Engineer: A lone arginine stands at one edge of an otherwise arginine-free, mostly helical site on this target, an Archease domain-containing protein from a Candidatus Acetothermia bacterium.

The target sequence is MEEIIIQRDEQNRILGLTGRGMEEGSLATTSTLHFLQATISSMTDYLHVTPDFSVGKELHLVVDRSDSHLNREIDAIMETLVIGLKMLAKEYPGDFVVHEATVSIRV

The starting minibinder, 91 residues long, is SEEEKEELREEYEEAEEELVEAVEEAAKKNPDLKKKKELVYRYVRFFGPLVAFFLKIDDDIEVIKARISLIISFLKFAKEAFEEEIEEAEQ

Co-folded model of the target and the binder:
């Protein structure tokens, strides 16, 4: 079972995501990777920011919010990605889930 | 501006058409791609109305561009995947 965990801050902005249970040859995994490739391409080509992306035992994407002038555009891209991932979860029930988690900032 | 919105609509429509053409050609050559073809048509049926909705929202044009650029990039990567499948199937 593929699981995507959307990580949000206390203001509900997306910080990144973690992917688990990726399966080579799975349509759900292939589609997830296409969405993530599109997200990275949009951020680099359109916004000129580079998210931190790694694939190992787990998949990790970390959004680059260092330029606060781009937060609305970054939010637009990331929320559209979440919409697409939730569409995939609806198409692959039992094989793919999307969860959300709030990451607390320490005082 | 309405002109920028029309350009985005045309860019989306071109990307959609190119993806549909690629998936139809790939499915002709490799019947195993039938499930992937069905998935592409679900994407198009989902994203077409979504793009139309984003273009009607009263929002900053740069925010609208950001949303639609992701959808267009996704369609282009999906098209590339089908073109790779055609190459593997030996044209």
């Amino acid at each position: 079972m593929e699981e995507i965990i959307i990580q949000r801050d206390e203001q509900n902005r997306i910080l990144g995501l973690t992917g688990r249970g990726m399966e080579e040859g799975s349509l759900a995994t292939t589609s997830t990777l296409h969405f993530l490739q599109a997200t990275i391409s949009s951020m680099t080509d359109y916004l000129h920011v580079t998210p931190d992306f790694s694939v190992g035992k787990e998949l990790h994407l970390v959004v680059d919010r260092s330029d606060s002038h781009l937060n609305r555009e970054i939010d637009a891209i990331m929320e559209t990605l979440v919409i697409g991932l939730k569409m995939l979860a609806k198409e692959y029930p039992g094989d793919f889930v999307v969860h959300e988690a709030t990451v607390s900032i320490r005082v | 501006s309405e002109e920028e919105k029309e350009e985005l609509r045309e860019e989306y429509e071109e990307a959609e058409e190119e993806l549909v053409e690629a998936v139809e050609e790939a499915a002709k050559k490799n019947p195993d791609l039938k499930k992937k073809k069905e998935l592409v048509y679900r994407y198009v049926r989902f994203f077409g109305p979504l793009v139309a909705f984003f273009l009607k929202i009263d929002d900053d044009i740069e925010v609208i561009k950001a949303r639609i650029s992701l959808i267009i990039s996704f369609l282009k990567f999906a098209k590339e995947a089908f073109e790779e499948e055609i190459e593997e199937a030996e044209q």

How does it sit on that site?

Analyst: The binder's second and third helices lie against the target, and D59 and D60, in the loop between them, form salt bridges with that arginine, R72. All structures and changes in binding here are computed, not measured. Each variant is compared with the reference, the best design so far.

Engineer: Is F77V, in the binder's third helix, favourable for binding?

Analyst: Yes, it is predicted to be favourable. The phenylalanine lies against target Q37, A38 and S41, while valine meets H34 and Q37. Binder S73 loses its hydrogen bond to target S42, and binder S69 gains one. A compact side chain may fit this edge better. V77 enters the reference.

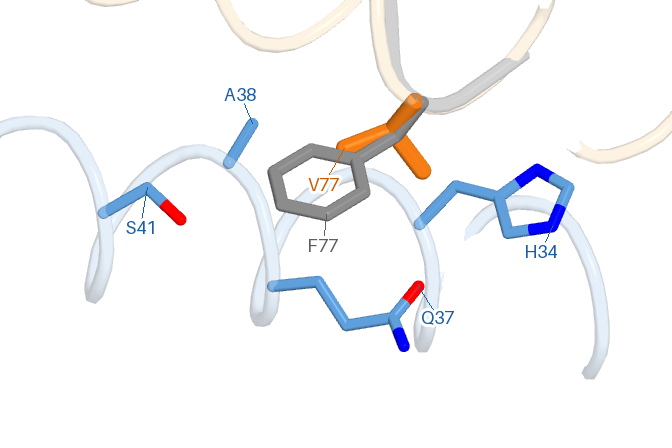
F77V beside target H34, Q37, A38 and S41, with the old side chain gray, the new one orange and target residues blue. Only one of the repeated predictions is pictured each time, with dashes for its possible hydrogen bonds; the text follows the consensus of the predictions, so the two can differ.

Engineer: Does D60N/L70N/S73M/F74L strengthen or weaken binding?

Analyst: It is predicted to weaken it greatly, and no reliable pose emerges. In the reference, D60 pairs with target R72, L70 nestles among A38, T39, I77, T80 and L81, S73 touches A38, and F74 covers H34 and F35. Removing a charge and burying a polar amide could both hurt, but the four replacements cannot be separated.

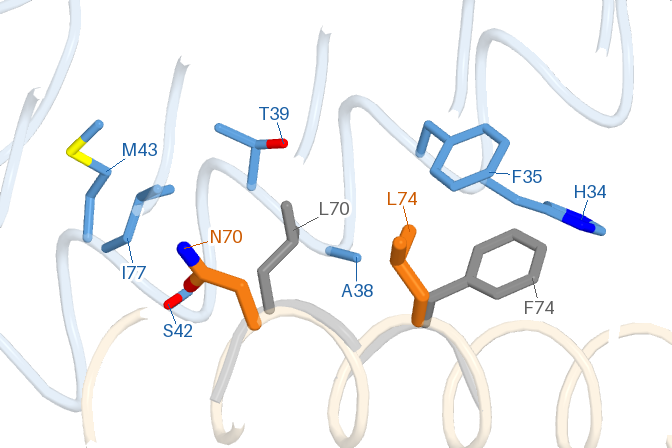
L70N and F74L laid onto the earlier pose, near target H34, F35, A38, T39 and I77.

Engineer: Summarise the consequence of R67W.

Analyst: Sharply reduced predicted binding. In the third helix, the arginine rests on target A76 and hydrogen-bonds to T80. The tryptophan variant cannot be placed with confidence, perhaps because a rigid ring cannot reproduce that flexible polar reach.

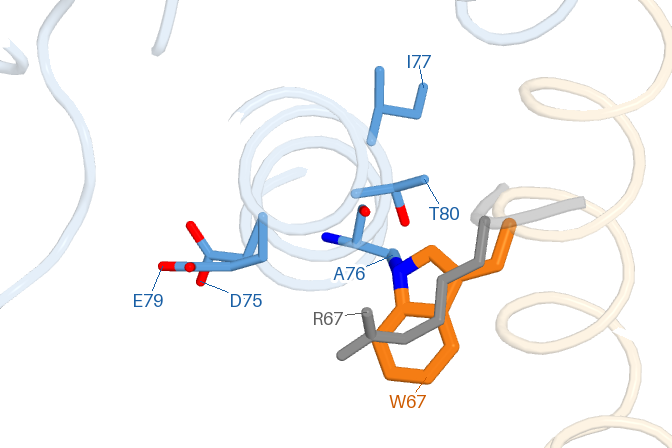
R67W near target A76, E79 and T80.

Engineer: Is R67I a favourable replacement?

Analyst: No, it is predicted to be highly unfavourable, again without a dependable pose. Isoleucine is smaller and has no side-chain donor for target T80, which suggests that bulk alone is not the trouble.

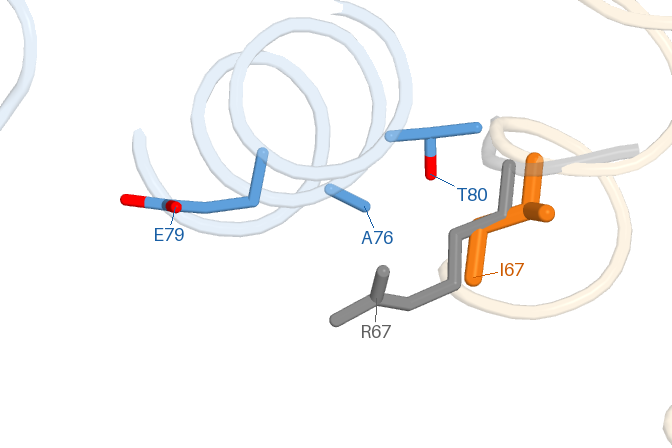
R67I near target A76, E79 and T80.

Engineer: Does R42N, in the second helix, strengthen or weaken binding?

Analyst: Neither; predicted binding stays about the same. Arginine's packing and salt bridge with target E91 give way to a hydrogen bond from asparagine, and binder S69 loses its bond to target S42. A neutral polar partner seems adequate for E91. The reference keeps R42.

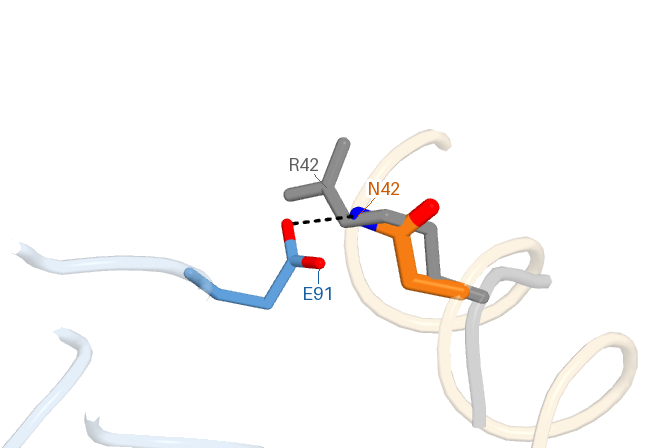
R42N beside target E91.

Engineer: What is the consequence of D60K?

Analyst: Much weaker predicted binding, with no trustworthy pose. This loop aspartate forms a salt bridge with target R72, so lysine probably turns attraction into repulsion.

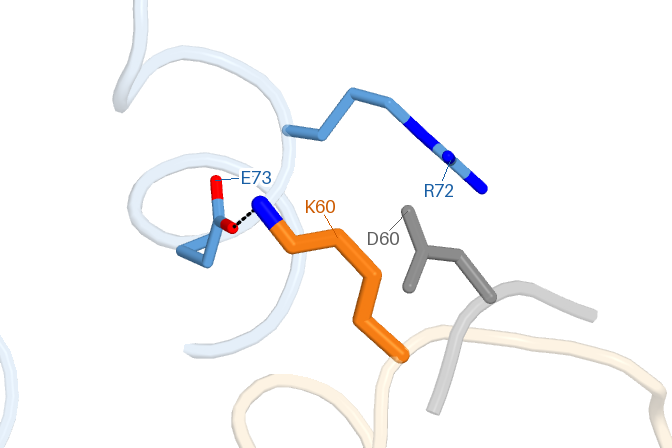
D60K near target R72 and E73.

Engineer: Is F47Y/K65G/S69N/F74N favourable?

Analyst: No, the prediction is strongly unfavourable, and the pose is uncertain. In the reference, F47 and F74 both touch target F35, K65 and S69 lean on Y46, and S69 bonds to S42. Added polarity around F35 or a helix-loosening glycine could be responsible, though neither is isolated.

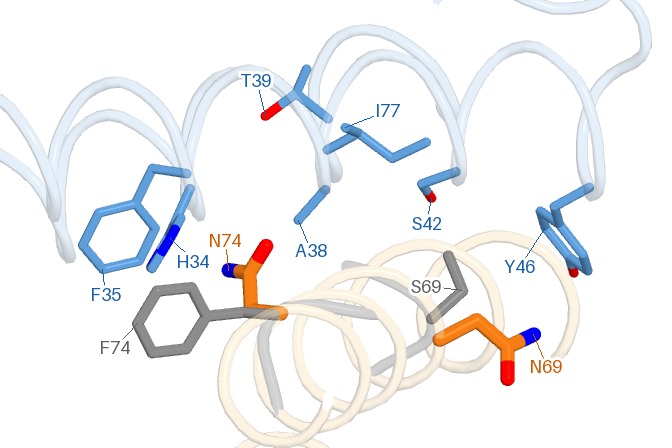
F74N and S69N laid onto the earlier pose, near target H34, F35, S42 and Y46.

Engineer: Does L70F strengthen or weaken binding?

Analyst: It is predicted to strengthen it. At the centre of the third helix, phenylalanine keeps leucine's contacts with target A38, T39, I77, T80 and L81 and also reaches F35. Binder F74 gains contact with target A38, although binder Y43 leaves M87 and binder S69 loses its bond to S42. The ring probably fills this largely nonpolar pocket more completely. F70 joins the reference.

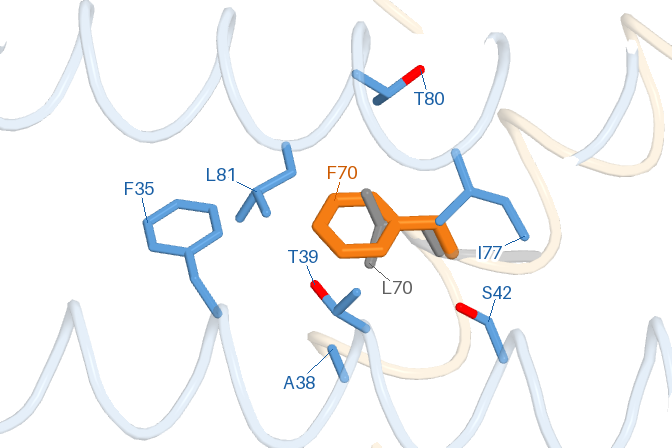
L70F among target F35, A38, T39, I77, T80 and L81.

Engineer: Summarise the effect of A78T.

Analyst: Enhanced binding, as modelled. Both alanine and threonine only graze target H34 from the third helix, so local contacts do not explain the gain. Elsewhere, binder Y43 regains target M87. T78 is carried forward.

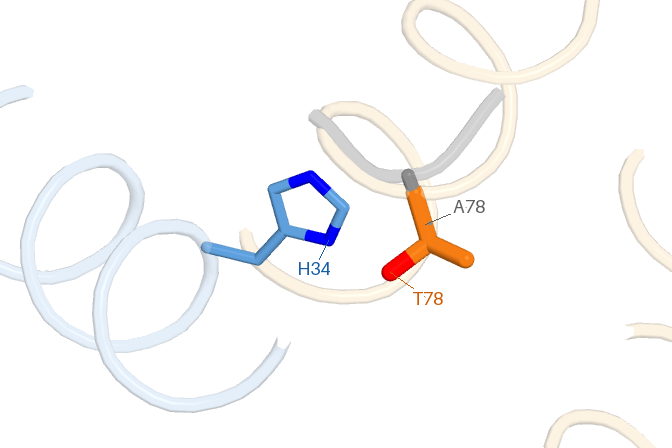
A78T near target H34.

Engineer: Is A66K favourable?

Analyst: No, it is predicted to be very unfavourable, and no convincing pose remains. This third-helix alanine sits against target Y46, E73 and I77. Despite the nearby glutamate, lysine's charge may be hard to bury there.

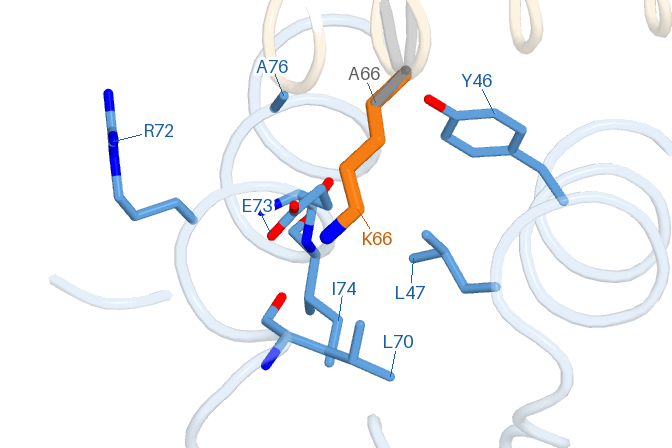
A66K laid onto the earlier pose, near target Y46, L47, R72 and E73.

Engineer: Does K36Y strengthen or weaken binding?

Analyst: It is predicted to weaken it. The second-helix lysine touches target L27, and tyrosine touches both L27 and T30. The contacts do not account for the loss, and the reference keeps lysine.

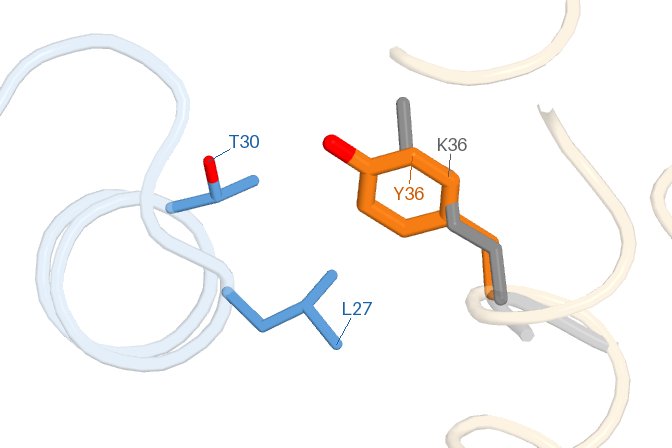
K36Y beside target L27 and T30.

Engineer: What does R67W do in the present reference?

Analyst: Predicted binding again falls sharply. This time there is a pose: tryptophan lies on target A76, E79 and T80 but lacks arginine's hydrogen bond to T80. Binder L39 and Y43 gain packing on target E91 and F35, respectively, but Y43 loses its bond to target S31. Binder D60 gives up target R72 and approaches the like-charged E73. The ring apparently shifts the interface at the expense of its polar pairings.

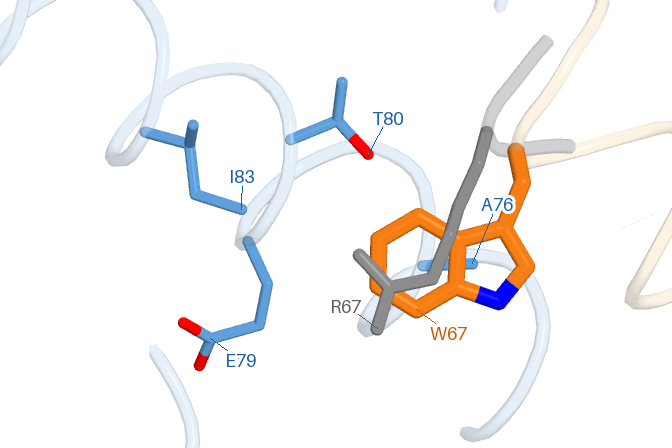
R67W beside target A76, E79, T80 and I83.

Engineer: Is A66L favourable?

Analyst: It is predicted to be neutral. Leucine adds target L47 and A76 to alanine's contacts, but binder D59 loses its salt bridge with R72, and binder E62 loses a hydrogen bond to Y46 and its packing on E73. These may cancel. Since leucine fits, lysine's difficulty here is more likely charge than size alone. The reference keeps A66.

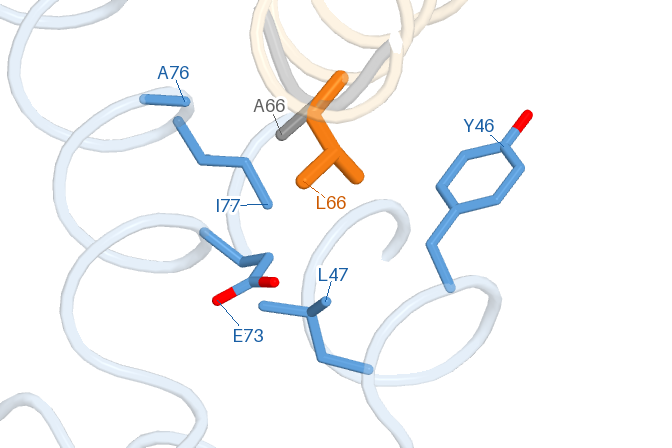
A66L among target Y46, L47, E73, A76 and I77.

Engineer: Does R42K/Y43F/K65R/S69N strengthen or weaken binding?

Analyst: It is predicted to strengthen it. K42 preserves the salt bridge with target E91, and R65 still rests on Y46. Where tyrosine bonds to target S31 and touches M87, F43 packs against S31, F35, M87 and L88. N69 only brushes target S42 and Y46, whereas serine leans on Y46. Broader nonpolar packing by F43 is a plausible cause, but no replacement can be credited alone. All four enter the reference.

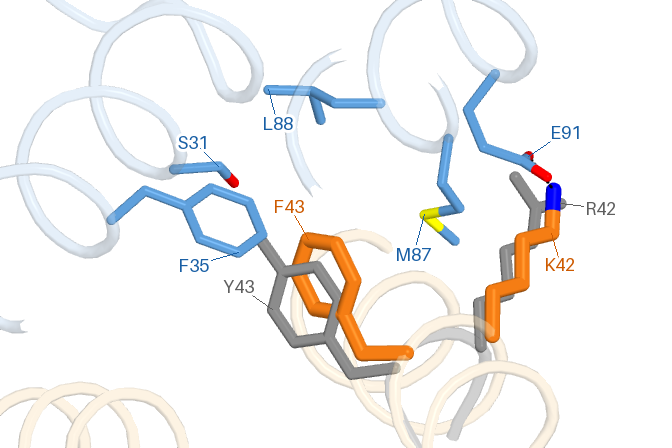
Y43F and R42K beside target S31, F35, M87, L88 and E91.

Engineer: Summarise the consequence of E62P.

Analyst: Essentially unaltered predicted binding. Near the start of the third helix, proline keeps the contact with target E73 but drops glutamate's backbone and side-chain hydrogen bonds to Y46. Binder D59 also loses its salt bridge with target R72. Proline often suits a helix's first turn, which may compensate. E62 stays.

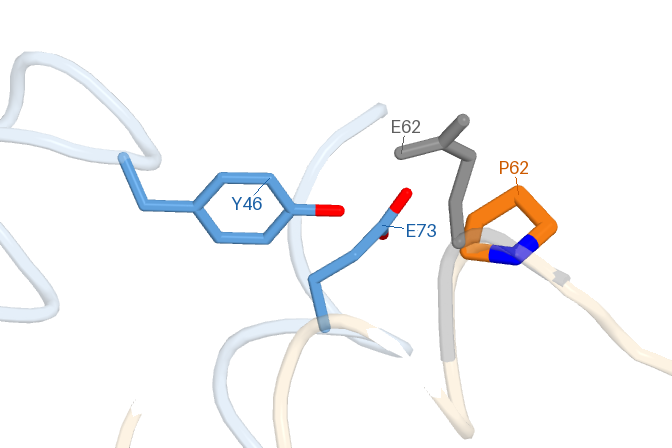
E62P beside target Y46 and E73.

Engineer: Is F43V/F46E/R67L/F70M favourable?

Analyst: No, it is predicted to be severely unfavourable, with no credible pose. It removes the rings at 43 and 70, puts a charge where F46 covers target I83 and M87, and takes away R67's bond to target T80. Any of these could contribute.

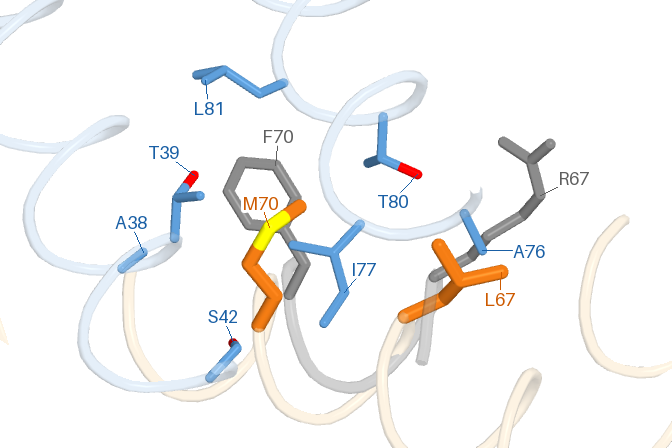
F70M and R67L near target A38, T39, A76, I77, T80 and L81.

Engineer: Does S73N strengthen or weaken binding?

Analyst: Neither; the computed binding is about the same. Asparagine keeps serine's contact with target A38 and adds a hydrogen bond to S42, as does binder N69. The new bonds may merely repay the cost of taking these amides out of water. The reference keeps S73.

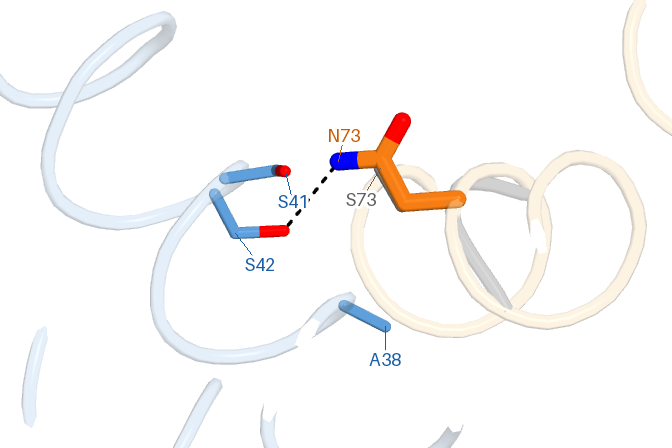
S73N beside target A38, S41 and S42.

Engineer: Which design is best overall?

Analyst: The one carrying R42K/Y43F/K65R/S69N/L70F/F77V/A78T. It is predicted to bind far better than the start, with a confidently modelled interface.

Its sequence is SEEEKEELREEYEEAEEELVEAVEEAAKKNPDLKKKKELVYKFVRFFGPLVAFFLKIDDDIEVIRARINFIISFLKVTKEAFEEEIEEAEQ

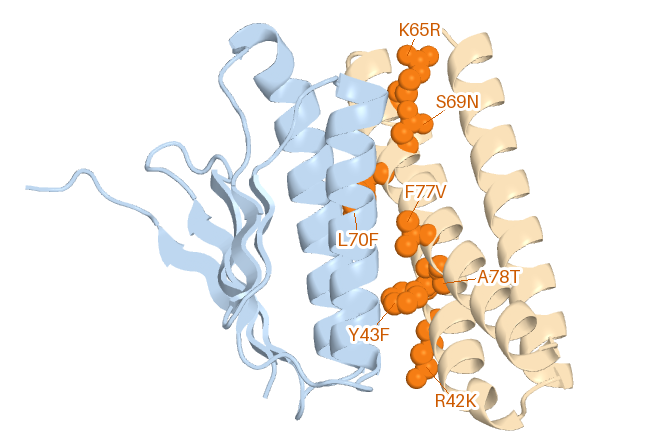
The whole final complex, with the target pale blue, the binder pale orange and side chains that differ from the start as orange spheres.

Engineer: What does this target want from a binder?

Analyst: The predictions favour an aromatic core. Binder F70 fills the pocket formed by target F35, A38, T39, I77, T80 and L81. Binder F43, F47 and F74 also gather around target F35, and F46 covers I83 and M87, though these rings are only changed in combinations.

Around that core, the predictions favour an acid at binder 60 facing target R72, and arginine at 67 bonding to T80. They prefer compact valine to phenylalanine at 77, lysine to tyrosine at 36, and, for unclear reasons, threonine to alanine at 78. Binder 66 accepts alanine or leucine, and 42 accepts a basic or neutral polar partner for target E91.

They argue against lysine at binder 60 or 66, hydrophobic replacements at 67, and variants that remove several core contacts together. Extra contacts alone, as at 36, 66 and 73, bring no predicted gain.